The starting design was a nanobody (VHH) of 123 residues, modelled against a largely helical region of nucleolar protein 56.

Target sequence: MDQIAPNLAALAGEIIGARLISHAGSLTNLAKCPASTIQILGAEKALFRALKTHGNTPKYGLIFNSSFIGKAPKKYKGKIARFLANKCSLATRIDCFAQHSTEMFGEKMCEQVEERLQFFETGVATRKNEDVMREAVDEYNTSVKLMTKQQKKKNKMKEKRKKH

Starting nanobody sequence: QVQLQESGGGLVQPGGSLRLSCAASGDIDLVLALGWYRQAPGHQRELVAVKKLLGSEKYTESVKGRFTISRDNARKMVYLQMNSLKPEDTAVYYCNADLPFLGSDSNEDDRYWGQGTQVTVSS

Residues are numbered sequentially along each chain, not by an antibody scheme. All three binding loops reached the target. In CDR1, Leu30 lay against target Glu130 and Arg134, and Leu32 against target Arg93, Ile94 and Phe97. The CDR2 leucines, Leu53 and Leu54, covered a hydrophobic surface that included target Ile94, Phe105, Val137 and Tyr140. In CDR3, Pro100 rested on target Leu90, while Asp98 and Asp110 formed salt bridges with target Arg93.

All structures and binding outcomes here are computed predictions, and experiments might show otherwise. Each mutant carried substitutions in the nanobody and was compared with the template, the best design up to that point.

## Mutant 1

L30I, D98E and S104E together were predicted to weaken binding. No reliable pose emerged, so only the original contacts could be examined. L30I moved a branch point in the side chain lying against target Glu130 and Arg134, and D98E lengthened a salt-bridge partner of target Arg93. S104E added charge where the backbone had hydrogen-bonded to target Asn86. Their effects could not be separated.

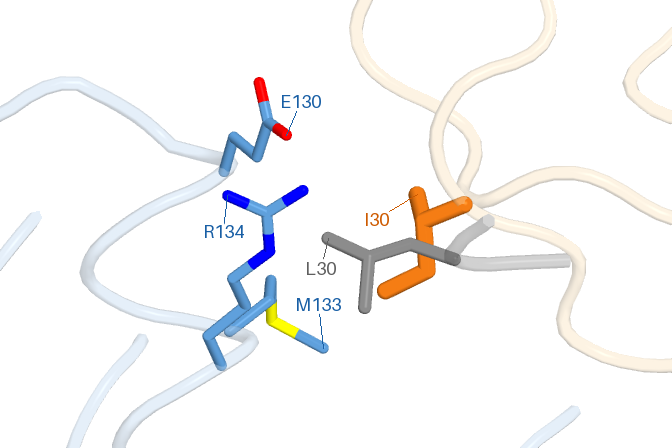
L30I near target Glu130, Met133 and Arg134, with the mutant laid onto the earlier pose (old side chain gray, new one orange, target residues blue). Only one of the repeated predictions is pictured each time, with dashes for its possible hydrogen bonds; a bond that most other predictions lack is treated as absent in the text.

## Mutant 2

With L54F alone, predicted binding was weaker. Leu54 of CDR2 had nestled among target Ile94, Ala98, Phe105 and Tyr140, with a backbone hydrogen bond to Tyr140. The mutant could not be placed with confidence. Phenylalanine is also hydrophobic, but its larger, rigid ring may have been harder to accommodate in this template.

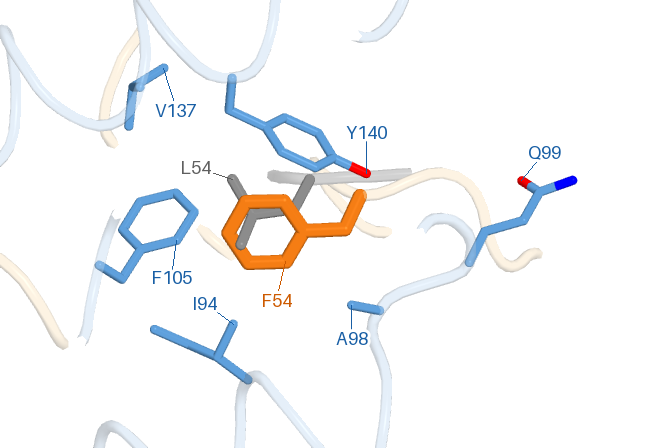
L54F among target Ile94, Ala98, Phe105 and Tyr140.

## Mutant 3

The mutant carrying S104T and R111V was less likely to bind, by the model, and its pose was uncertain. In CDR3, Ser104 had bonded to target Asn86 through its backbone, while Arg111 had touched target Lys32 and lain near the like-charged target Arg93. Any relief of that repulsion was not enough. Both new side chains branch close to the backbone and may have constrained the loop.

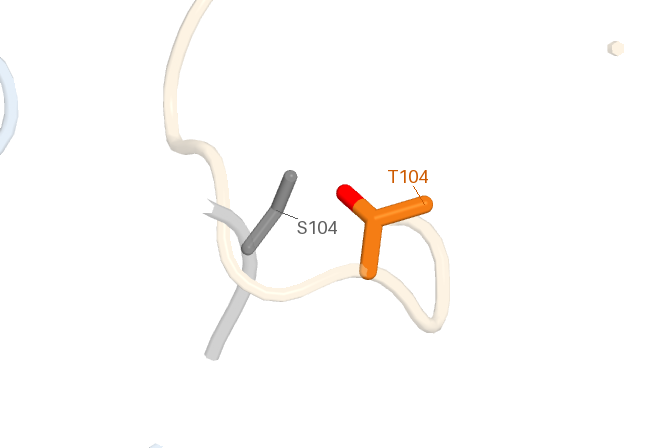
S104T with the mutant laid onto the earlier pose, where no target residue is close enough to be drawn.

## Mutant 4

Combining L32E, A33I and D110Y was predicted to impair binding, and left no dependable pose. The binder's Leu32 had lain against target Arg93, Ile94 and Phe97, Ala33 had touched the same phenylalanine, and Asp110 had paired with Arg93. Burying a carboxylate on a mostly nonpolar surface is a plausible cost, although L32E was not isolated.

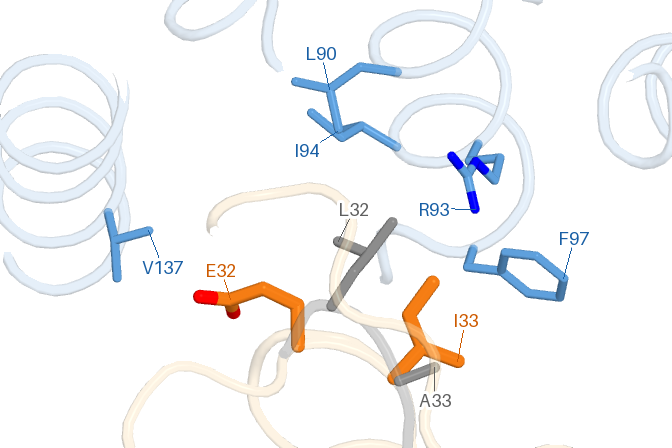
L32E and A33I beside target Arg93, Ile94 and Phe97.

## Mutant 5

Predicted binding was weaker after F101N and S106G. In CDR3, Phe101 had made a backbone hydrogen bond to target Asn129, and Ser106 had only grazed target Asn86. These contacts did not explain the result, and the new pose was unresolved. Losing an aromatic ring while adding a flexible glycine may have loosened the loop.

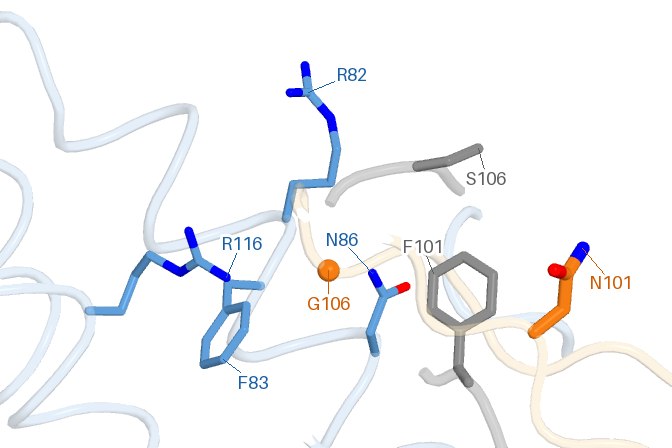
S106G and F101N with target Arg82, Phe83, Asn86 and Arg116, the mutant laid onto the earlier pose.

## Mutant 6

A33L was predicted to improve binding. This CDR1 position contacted target Phe97 both before and after the substitution. Leucine offers much more nonpolar surface than alanine, so it probably covered the aromatic ring more fully. The mutant became the template.

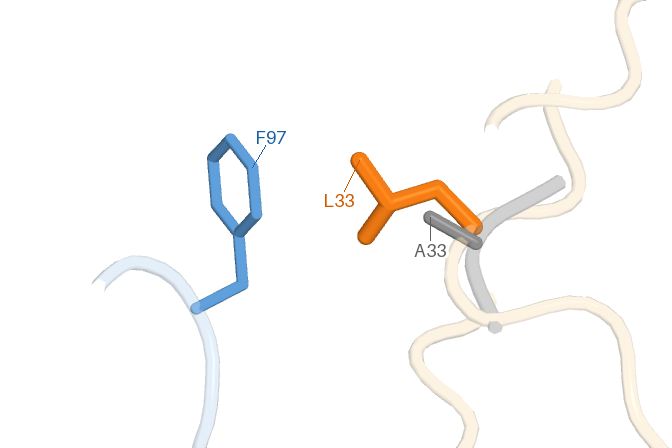
A33L next to target Phe97.

## Mutant 7

Together, K52S, S106E and D110Y were predicted to strengthen binding. In CDR2, Lys52 had by now only brushed target Phe97, whereas Ser52 packed against it and hydrogen-bonded to its backbone. The binder's Ser56 switched its hydrogen bonding from target Gln99 to the Phe97 backbone, and its Lys58 met Phe97 and bonded to the backbone of target Cys96. A smaller residue at 52 may have let this loop settle closer.

In CDR3, Glu106 remained at the margin of target Arg82 and Asn86. Tyr110 gave up the salt bridge to target Arg93 without finding a stable contact, and Ser104 lost its bond to Asn86. No single substitution could be credited, and all three were carried forward.

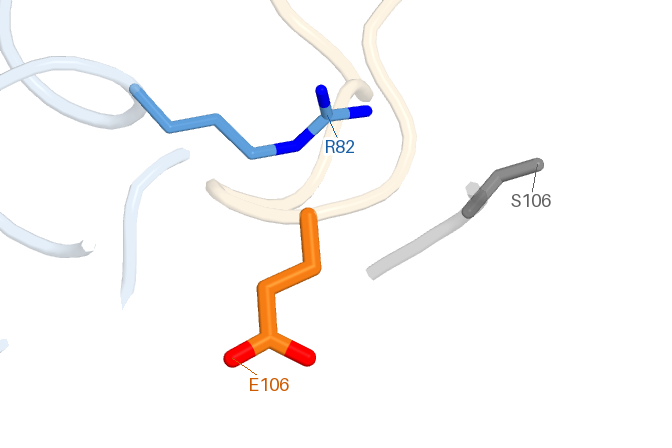
S106E near target Arg82, with the old binder laid onto the new pose.

## Mutant 8

L53E, S56D and E108H made the nanobody much less likely to bind, by the model. No credible pose was obtained. The binder's Leu53 had covered target Val137, Ser56 had bonded to the backbone of target Phe97, and Glu108 had no lasting contact. The new CDR2 carboxylates were probably ill suited, since one replaced a hydrophobic contact and the other a hydrogen-bond donor.

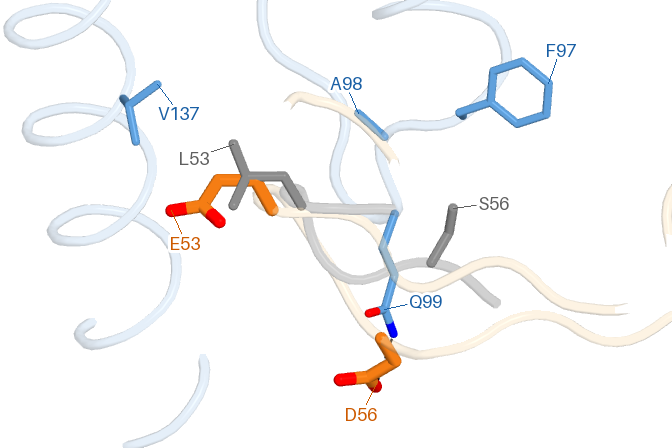
S56D and L53E near target Phe97, Gln99 and Val137.

## Mutant 9

With P100I and S104D, predicted binding was much stronger, and the pose shifted. Pro100 of CDR3 had lain on target Leu90 and Arg93, whereas Ile100 reached a hydrophobic cluster of target Ile94, Phe105, Met133 and Val137. The binder's Phe101 moved from target Leu90 and Ile94 to Asn129 and Glu130, while its Leu32 gained contact with Ile94 and its Leu54 lost it.

Asp104 only skimmed target Arg116, Lys128 and Asn129, where serine had made no steady contact. The isoleucine's packing was the more evident explanation, but neither substitution was tested alone. Both entered the template.

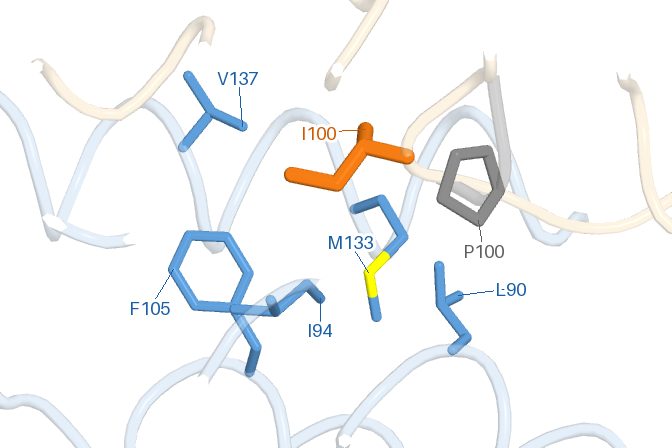
P100I with target Ile94, Phe105, Met133 and Val137, the old binder laid onto the new pose.

## Mutant 10

D29V with R111D was predicted to weaken binding. The binder's Asp29 had been marginally in contact with target Arg134, and Arg111 had been close to target Arg93. Neither replacement engaged the target, so the charge reversal yielded no salt bridge. The binder's Ile100 also withdrew from target Ile94, Phe105 and Val137, a loss that new contacts by its Leu54 and Phe101 apparently did not offset.

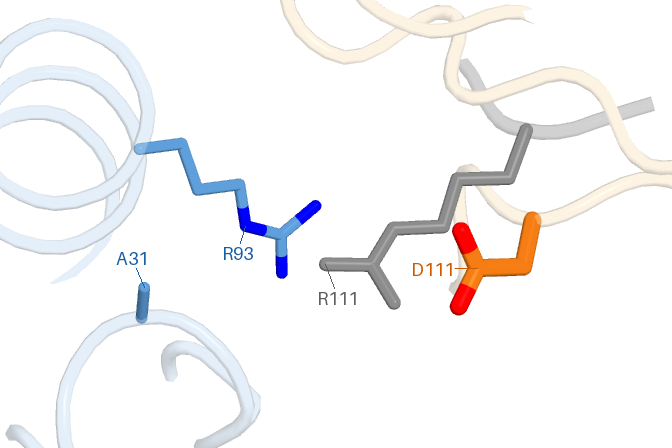
R111D near target Ala31 and Arg93.

## Mutant 11

F101K, E106D and R111D were jointly predicted to impair binding severely. In CDR3, Phe101 had packed against target Asn129, Glu130 and Met133, but Lys101 made only a backbone hydrogen bond to Asn129. Glu106, which in this template lay on target Phe83 and bonded through its backbone to Asn86, became an aspartate with no stable contact. Asp111 again found no partner, and the binder's Leu30 and Ile100 both left target Val137. Lost packing probably outweighed the contacts gained elsewhere.

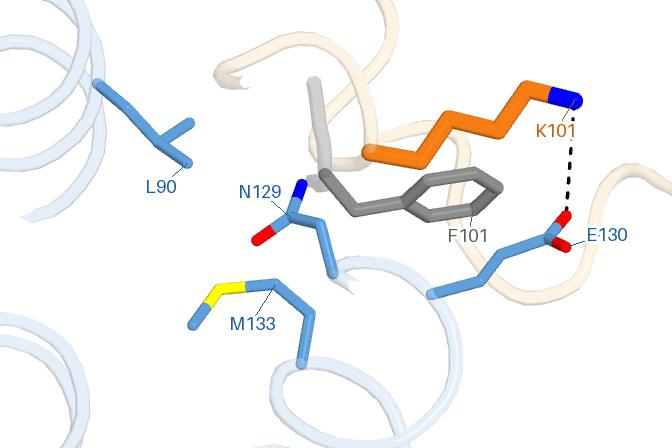
F101K beside target Asn129, Glu130 and Met133.

## Mutant 12

Predicted binding was much weaker with L32K, V50I and G55P, and the complex could not be modelled confidently. L32K put a positive charge where leucine had touched target Arg93 and Ile94. V50I enlarged a side chain resting on target Phe97, and G55P stiffened CDR2 near target Gln99. Repulsion, crowding or backbone strain could each have contributed.

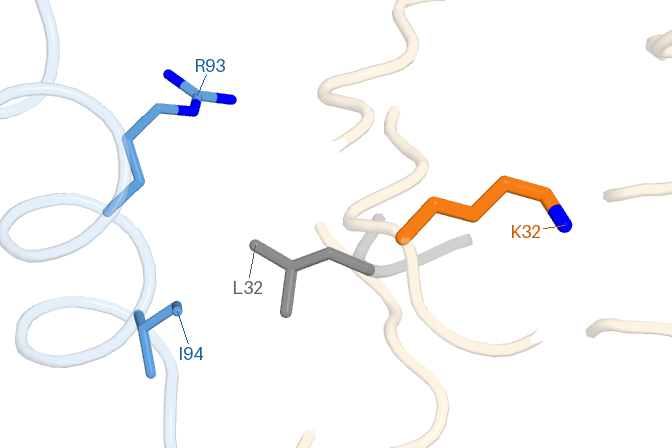
L32K next to target Arg93 and Ile94.

## Mutant 13

L53E on its own was predicted to weaken binding greatly. Leu53 of CDR2 had packed against target Val137, but the glutamate made no persistent contact and the pose shifted. In CDR1, Asp27 lost its salt bridge to target Arg134, Leu30 left target Val137, and Leu32 left target Arg93. The few new contacts did not compensate. A charged group seemed unable to replace leucine's hydrophobic contact, which may also account for mutant 8.

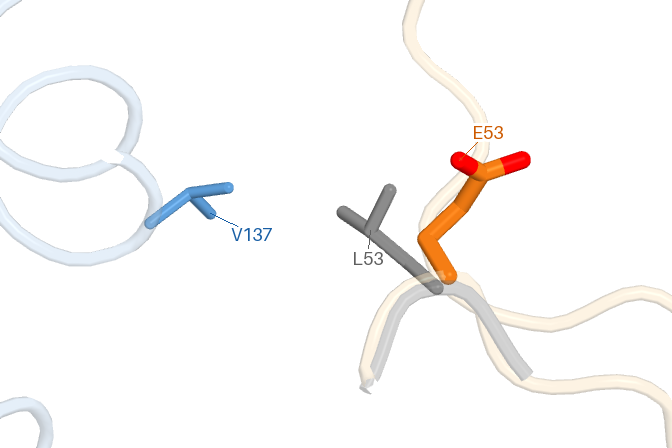
L53E near target Val137.

## Mutant 14

The combination of L54F, F101K and R111D was far less likely to bind, by the model. Its position on the target was not established. The binder's Leu54 had contacted target Ala98, Phe105 and Tyr140, and Phe101 had covered target Asn129, Glu130 and Met133. Arg111 had been near target Arg93. F101K and R111D were shared with mutant 11, casting suspicion on that pair without distinguishing between them.

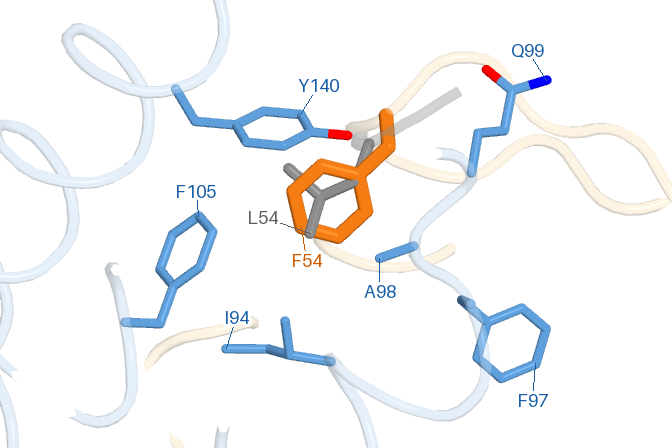
L54F with target Ile94, Phe97, Ala98, Phe105 and Tyr140.

## Mutant 15

L54F paired with D98E left predicted binding essentially unchanged. The binder's Phe54 kept leucine's packing partners and added target Ile94 and Phe97, but lacked the backbone hydrogen bonds to target Gln99 and Tyr140. The binder's Ser52 and Lys58 also lost their bonds to the target backbone. Glu98 preserved the salt bridge with target Arg93 and packed against it. Unlike in mutant 2, the ring was accommodated, apparently by trading hydrogen bonds for packing. The template was retained.

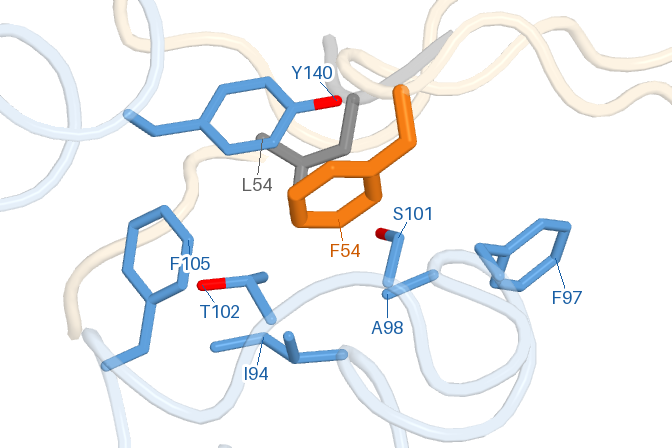
L54F among target Ile94, Phe97, Ala98, Phe105 and Tyr140.

## Mutant 16

N107D was predicted to have little effect on binding. Asn107 of CDR3 had lightly touched target Arg82 and Asn86, and the aspartate formed a salt bridge with Arg82. Such a peripheral ion pair may gain little over the same charges solvated by water. The substitution was not kept.

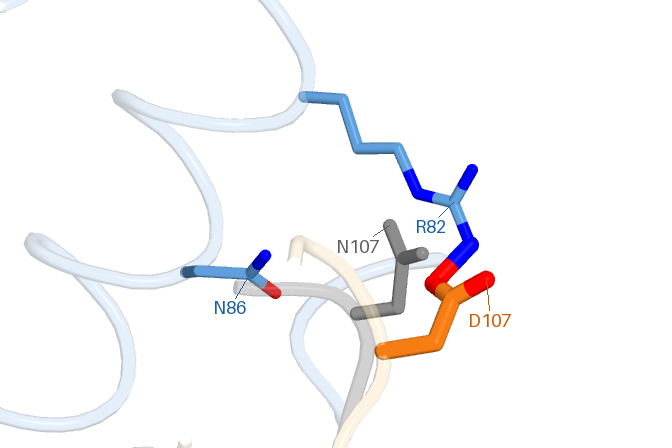
N107D beside target Arg82 and Asn86.

## Final design and target preferences

The best design was mutant 9, which carried A33L, K52S, P100I, S104D, S106E and D110Y. Its interface was modelled with confidence, and its predicted binding was much stronger than that of the starting nanobody.

Final nanobody sequence: QVQLQESGGGLVQPGGSLRLSCAASGDIDLVLLLGWYRQAPGHQRELVAVKSLLGSEKYTESVKGRFTISRDNARKMVYLQMNSLKPEDTAVYYCNADLIFLGDDENEDYRYWGQGTQVTVSS

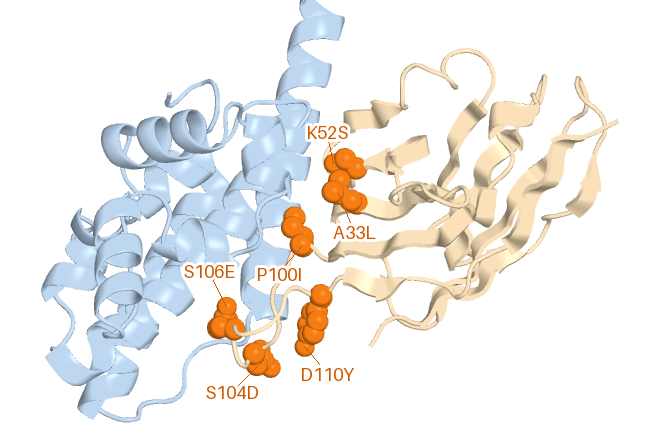
The final complex, with the target pale blue, the binder pale orange and the side chains that differ from the start as orange spheres.

The predictions favored hydrophobic coverage of target Ile94, Phe97, Phe105, Met133 and Val137. The clearest evidence was for leucine at binder position 33, against Phe97, and at 53, against Val137. Isoleucine at 100, introduced with Asp104, accompanied the largest predicted gain. The binder's Leu30, Leu32, Leu54 and Phe101 extended this surface, and phenylalanine at 54 offered no advantage.

Polar contacts surrounded that core. The favored design had a small hydrogen-bonding residue at binder position 52, which joined Ser56 and Lys58 in bonding to the target backbone at Cys96 and Phe97. Acidic residues at binder positions 98 and 109 paired with target Arg93, and another at 27 with target Arg134.

The predictions argued against glutamate at binder position 53 and, from combined substitutions only, against charge at 32, polar residues at 101 and replacement of Arg111. An added salt bridge at the edge brought no predicted benefit, so the predictions favor securing the nonpolar core first.